Side-chain swaps in a minibinder against an ECF sigma-24 subunit

The target was an RNA polymerase sigma-24 subunit of the ECF subfamily, from Chitinophagaceae. The site covered by the starting 83-residue minibinder was largely helical, with aromatic and aliphatic side chains among lysines and arginines.

Target sequence: MDFQQLSDAALLQSIRGDDATAFKVLYDRYWESLYLKACKRVDKDEAKDMVQEVMTTLWRRRNDIVVHEDGQIGRYLHTAIKYRVISHYAYLSNEIPNTDLFTALNSQEVANNLEAKELSELLEQEINRLPARMQQIFRMSREDDFSIADIARQLNLSEQTIKNQLTEALRRIRESIKQKDYGDWVFLLILLYYSSH

Starting binder: MTEKERKEEIRQLILKAASKLNKLSDNKDDDDIQKDAIKQLAFIIAIAKKAGVKDAAKQVIKDTVKNLDGDEVVDIDIDDYVF

Predicted structure:
């Protein structure tokens, strides 16, 4: 019997009968496209391992996989290889020691895209909600780059008053960001990067 | 707050952050933005696993795969290929 002319569904039926020749035909049909897809994101040895793992899983699950249409096995395998690639990246991240993970979470490079767009808009909204004197002091410090001493002199207030106002402004902003479901990941990066009480 | 309530809050924050990153990863015109977003998504997946919210990690993986390469994605048993 020439298995190479059978549909994927007919091949799978023979594979369910433990026919290793039918399995080899299915493997030969899909291995190169799976390999090339994996190579977009992993090296050649890793890609070969992922193809082997996906095909081994197909063999193991042969009695549980439901296929109603030709081409569905191919879409199944291509979906499976994508899961393997993403799972591989997550596994590599999980192997990082906790100290290196903490350093990576502190990295300005990790936070930059989220910070540039959503943090700027969120911070502007929360600054606008601060009481007027507190907002003025905060903007002078952060946007106009005035020192505490300069702000105190310009507004005729003590330096301790300026410090208290800045501390309270930062506390209000952190509480608002935390309450808006922005994400502990982003909130953690804000806290660790900006080093506040 | 109970441990269950705290884990649920963490789960929702992870899913929300990952949703925003997945919108960035769908930028098919800039490979560097997509690669960076995928690395950050892998990082979030690792954090979710360490925080004990494995179902959120699986959901982030599913969403990331949907955006990868623009290919049709079919529903499969993710447990065969992840953890």
């Amino acid at each position: 019997m020439d298995f190479q002319q059978l549909s994927d569904a007919a091949l799978l039926q023979s594979i369910r009968g433990d026919d290793a020749t039918a399995f080899k035909v299915l493997y030969d049909r899909y291995w190169e496209s799976l390999y090339l897809k994996a190579c977009k994101r992993v090296d050649k040895d890793e890609a070969k391992d992922m193809v082997q793992e996906v095909m081994t899983t197909l063999w193991r699950r042969r009695n549980d996989i439901v296929v109603h249409e030709d081409g569905q096995i191919g879409r199944y395998l291509h979906t499976a290889i994508k899961y393997r690639v993403i799972s591989h990246y997550a596994y590599l991240s999980n192997e990082i020691p906790n100290t290196d993970l903490f350093t990576a979470l502190n990295s300005q490079e990790v936070a930059n895209n989220l910070e540039a767009k959503e943090l700027s808009e969120l911070l502007e909204q929360e600054i606008n909600r601060l009481p007027a004197r507190m907002q003025q002091i905060f903007r002078m410090s952060r946007e106009d780059d005035f020192s505490i001493a300069d702000i105190a002199r310009q507004l005729n207030l003590s330096e301790q008053t300026i410090k208290n106002q800045l501390t309270e402004a930062l506390r209000r902003i952190r509480e608002s960001i935390k309450q808006k479901d922005y994400g502990d990941w982003v909130f953690l990066l804000i806290l660790l990067y900006y080093s506040s009480h | 707050m109970t441990e269950k309530e705290r884990k649920e809050e963490i789960r929702q924050l992870i899913l929300k952050a990952a949703s925003k990153l997945n919108k960035l990863s769908d930028n098919k015109d800039d490979d560097d933005i997509q690669k960076d977003a995928i690395k950050q998504l892998a990082f979030i997946i690792a954090i979710a696993k360490k925080a004990g919210v494995k179902d959120a990690a699986k959901q982030v993986i599913k969403d990331t795969v949907k955006n990868l390469d623009g290919d049709e994605v079919v529903d499969i048993d993710i447990d065969d290929y992840v953890f």

All structures and binding outcomes here were computed, not measured. Each set of swaps was made in the working design, the best binder up to that point.

1. I44F + Y81V replaced Ile44, which had no stable contact, and Tyr81, which lay against target Val54, Thr57, Tyr76, Ala80 and Arg84. With these swaps applied, predicted binding stayed about flat. Val81 kept a backbone hydrogen bond to target Arg84, while Phe44 reached target Trp185 and Leu188, possibly offsetting the lost tyrosine packing.

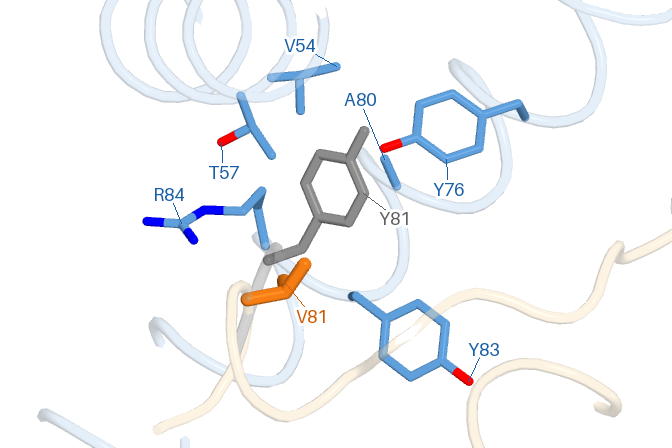
Y81V near target Tyr76, Tyr83 and Arg84, with the old side chain gray, the new one orange and target residues blue. These views use one predicted model apiece and draw its polar contacts as dashes; the text goes by what most predictions agree on, which may be fewer bonds.

2. D69T + E72L removed acids that formed salt bridges with target Lys40 and Arg41 (Asp69) and Arg75 (Glu72). The pair was expected to weaken the complex. The variant could not be placed reliably, but losing negative charge beside this basic surface was a plausible cause.

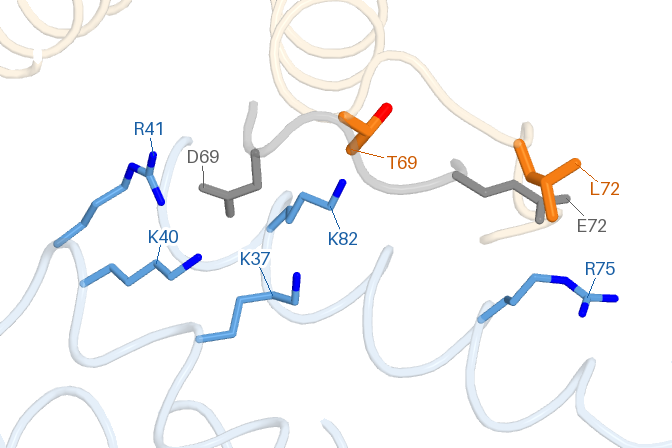
D69T + E72L overlaid on the earlier pose, near target Lys40, Arg41 and Arg75.

3. I38K + D69N changed Ile38, which rested on target Tyr89, and the salt-bridging Asp69. According to the prediction, this variant bound far worse than the working design. No dependable pose emerged. Both swaps made the binder more positive, which probably suited the basic site poorly.

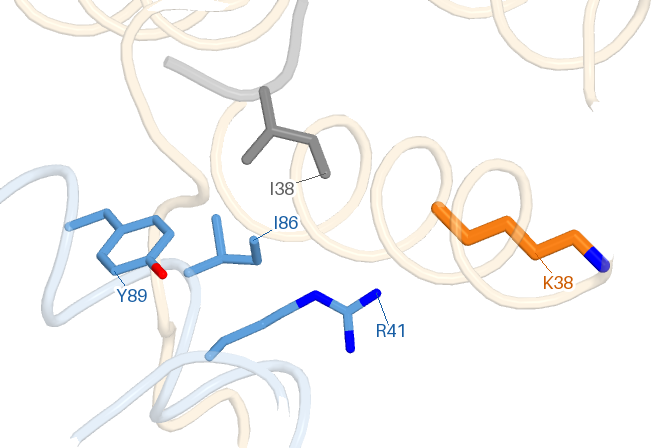
I38K overlaid on the earlier pose, near target Arg41, Ile86 and Tyr89.

4. L68K + V82I altered Leu68, which sat against target Arg41, Lys82 and Ile86, and Val82, which touched target Tyr83 and Ser87. Predicted binding fell steeply, and the pose was uncertain. Repulsion of the new lysine seemed a likelier cause than the conservative V82I, though neither was tested alone.

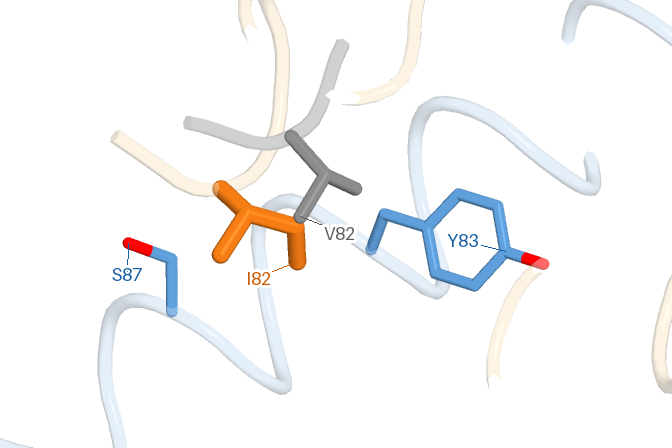
V82I beside target Tyr83 and Ser87.

5. K20R + E72W replaced Lys20, which had no regular partner, and Glu72, which paired with target Arg75. The swaps were expected to weaken the complex. Arg20 bridged to target Glu115, but Trp72 only grazed Arg75. The binder shifted and its Thr64 and Leu68 lost packing, suggesting that the bulky ring disturbed the loop's fit.

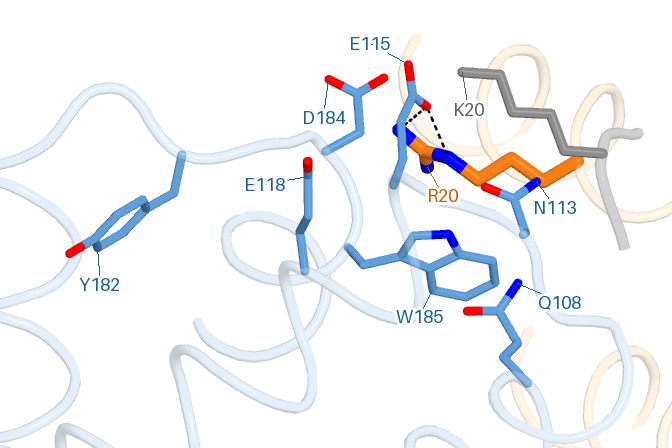
K20R near target Asn113, Glu115 and Glu118.

6. D36N + L68D changed Asp36, which lacked a lasting contact, and Leu68, the loop residue against target Arg41, Lys82 and Ile86. The prediction had this variant binding worse than the working design. Asp68 formed a salt bridge with target Arg41 but gave up the leucine's packing and backbone hydrogen bond, while Asn36 remained unengaged. Complementary charge apparently could not replace nonpolar contact.

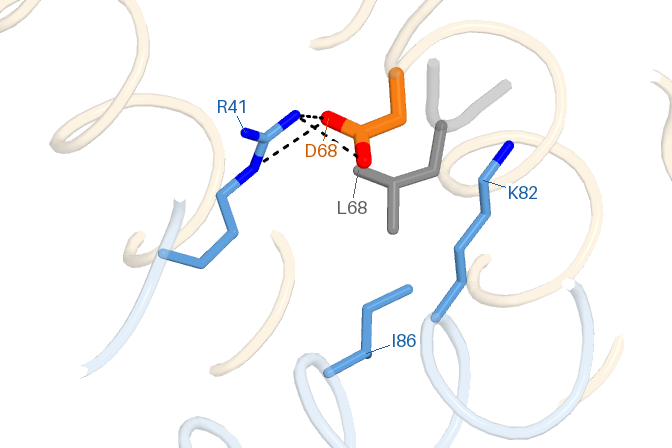
L68D among target Arg41, Lys82 and Ile86.

7. I61A + L68M shortened Ile61, which touched target Tyr83 and Ile86 from helix 3, and again replaced Leu68. Predicted binding rose sharply, and this became the working design. In a shifted pose, Ala61 touched only target Tyr83, while Met68 kept the leucine's contacts and added target Val85. The small alanine and flexible methionine may together have let the binder settle more snugly.

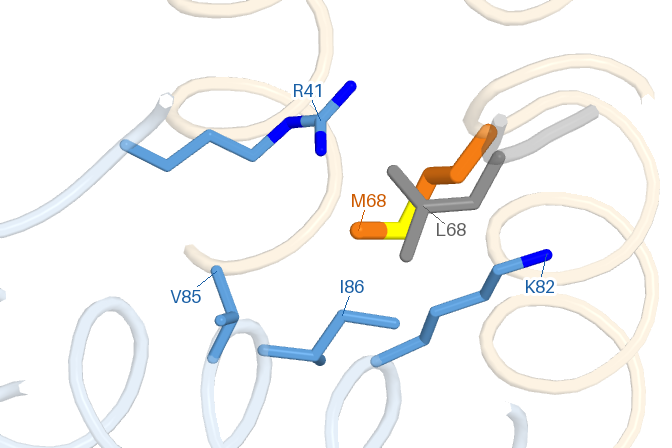
L68M near target Arg41, Lys82, Val85 and Ile86, with the old binder overlaid on the new pose.

8. K35R + Q40A, in helix 2, replaced Lys35, which leaned on target Arg41, and Gln40, which had no consistent contact. The complex was expected to remain about as strong. Arg35 hydrogen-bonded to the backbone of target Lys40 and Ala40 met target Leu191 as the pose moved. The added contacts did not explain the flat result.

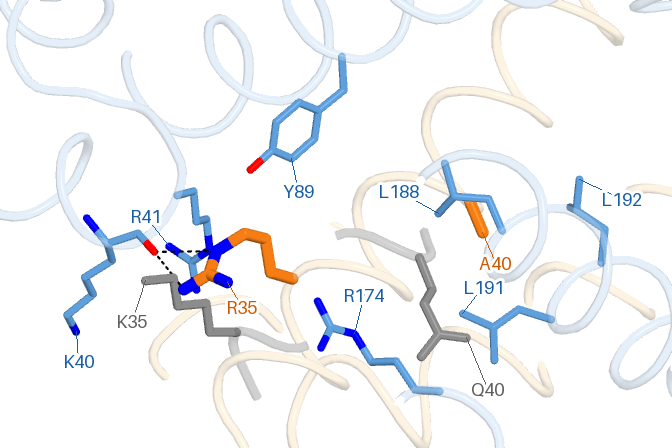
K35R + Q40A near target Lys40, Arg41 and Leu191.

9. K28V + A37I changed Lys28 in a loop and Ala37 in helix 2, neither in stable contact with the target. According to the prediction, the variant bound better, and it became the working design. Val28 met target Thr167, and Ile37 met target Leu191. The pose shifted, bringing binder Leu13, Ile14 and Lys16 to target Asn106, Phe102 and Asp144, respectively. The added nonpolar packing probably helped seat a broader interface.

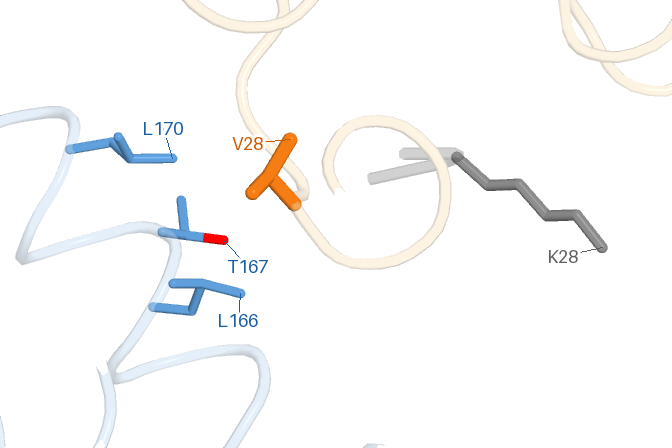
K28V near target Leu166, Thr167 and Leu170, with the old binder overlaid on the new pose.

10. K16F + D30E altered two salt-bridging residues, Lys16 (to target Asp144) and Asp30 (to target Arg171). With these swaps, modelled binding went down. Neither new side chain held a contact, and the binder moved, losing helix 1 packing. The missing bridges were a likely cause, and even the charge-preserving glutamate did not keep its partner.

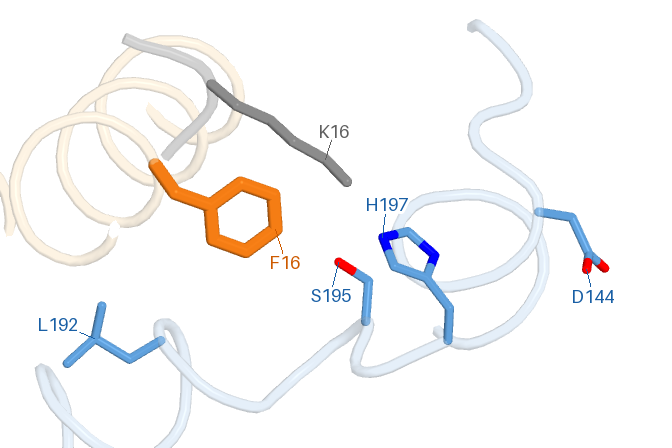
K16F near target Asp144, Leu192 and Ser195.

11. D77Y + Y81F replaced Asp77, which brushed target Arg61, and Tyr81, which hydrogen-bonded to target Tyr76. The pair was expected to leave binding essentially unchanged. Tyr77 lay against Arg61, and Phe81 retained the ring's packing, suggesting that the hydroxyl was dispensable.

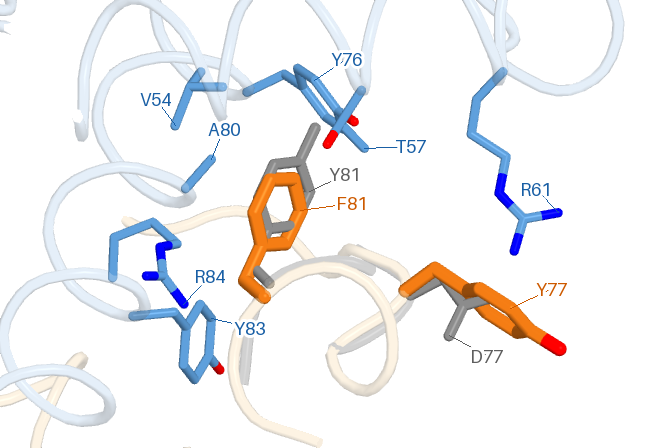
D77Y + Y81F near target Arg61, Tyr76 and Arg84.

12. A61V + K62V changed Ala61, which rested on target Tyr83, and Lys62, which scarcely reached it. The prediction placed this variant below the working design. Val61 added contact with target Ile86, but binder Ala42 lost that same partner and binder Ile37 left target Leu191. Branched side chains at position 61, including the original isoleucine, may have crowded the interface, although K62V could also have contributed.

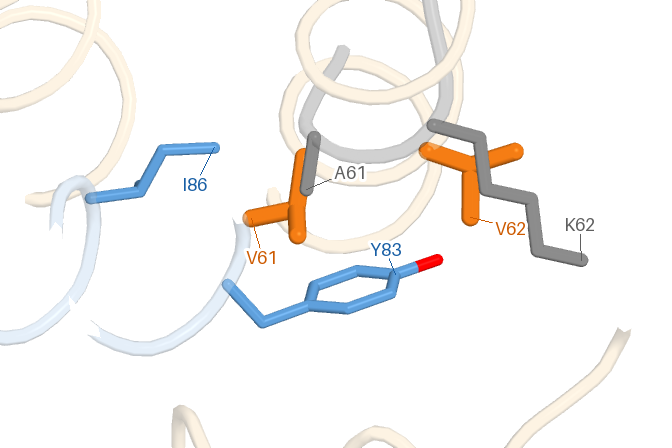
A61V + K62V beside target Tyr83 and Ile86.

13. E72D + Y81F shortened Glu72, the partner of target Arg75, and removed Tyr81's hydroxyl beside target Tyr76. Computed binding stayed about level. Phe81 packed much as tyrosine had, while Asp72 lost the bridge and only skimmed target Thr79 and Lys82. That particular salt bridge therefore seemed to matter little.

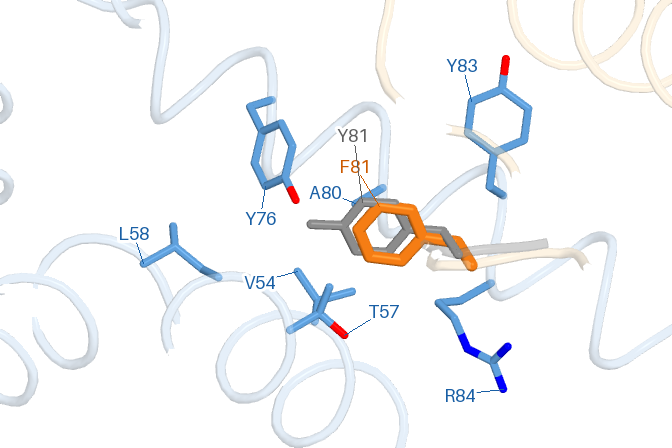
Y81F among target Val54, Thr57, Tyr76 and Arg84.

14. V28L + I38M lengthened Val28, which touched target Thr167, and Ile38, which touched target Arg41 and Tyr89. The swaps were expected to weaken the complex. Leu28 made only glancing contacts, Met38 traded target Arg41 for Ile86, and binder Lys16 and Lys20 lost their bridges to target Asp144. Either longer side chain may have unsettled helix 1.

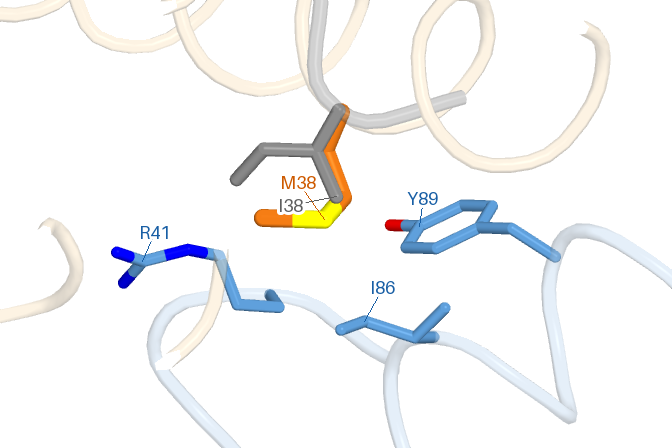
I38M near target Arg41, Ile86 and Tyr89.

15. K23F + D80H replaced Lys23, which hydrogen-bonded to the backbone of target Phe146, and Asp80, which touched target Thr57 and bridged to Arg61. According to the prediction, the variant bound about as well as the working design. Phe23 rested on target Ile148 and His80 hydrogen-bonded to target Arg61, perhaps making up for the lost interactions.

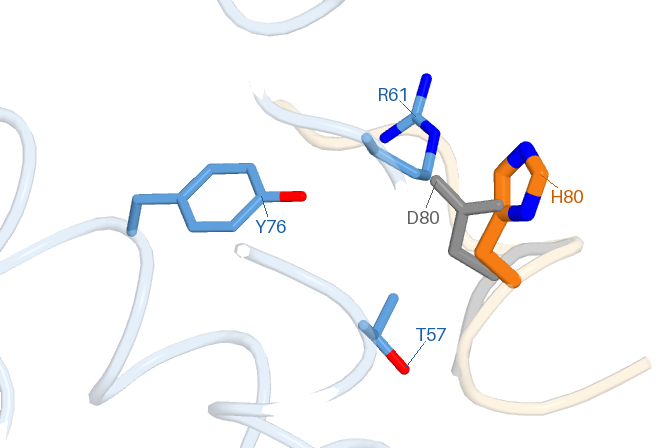
D80H near target Thr57, Arg61 and Tyr76.

The best overall was design 9, carrying K28V + A37I + I61A + L68M, which was predicted to bind far better than the start.

Final binder: MTEKERKEEIRQLILKAASKLNKLSDNVDDDDIQKDIIKQLAFIIAIAKKAGVKDAAKQVAKDTVKNMDGDEVVDIDIDDYVF

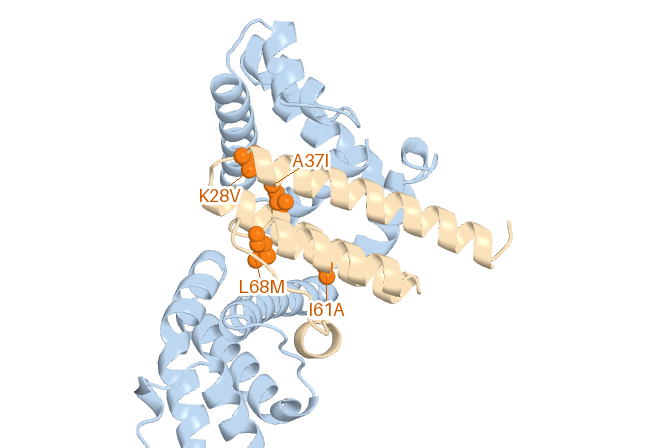
The final complex, with the target pale blue, the binder pale orange and side chains that differ from the start as orange spheres.

The predictions favored a binder that covered two nonpolar regions of the target. Around target Tyr83, Ile86 and Tyr89, they favored a small alanine at binder position 61 together with methionine at 68, with isoleucine retained at 38. Toward target Thr167 and Leu191, they favored branched aliphatic residues, valine at 28 with isoleucine at 37. These swaps came in pairs, so individual contributions remained unresolved.

The favored binder also matched the surrounding charges, with Asp69 near target Arg41, Lys16 opposite target Asp144 and Asp30 opposite target Arg171. Binder positions 77, 80 and 81 appeared more tolerant, as did position 72 when it stayed acidic. The predictions argued against charge at 68, lysine or methionine at 38, neutral residues at 69, large hydrophobic residues at 72, added bulk at 28 or 61, and swaps that broke the salt bridges at 16 and 30.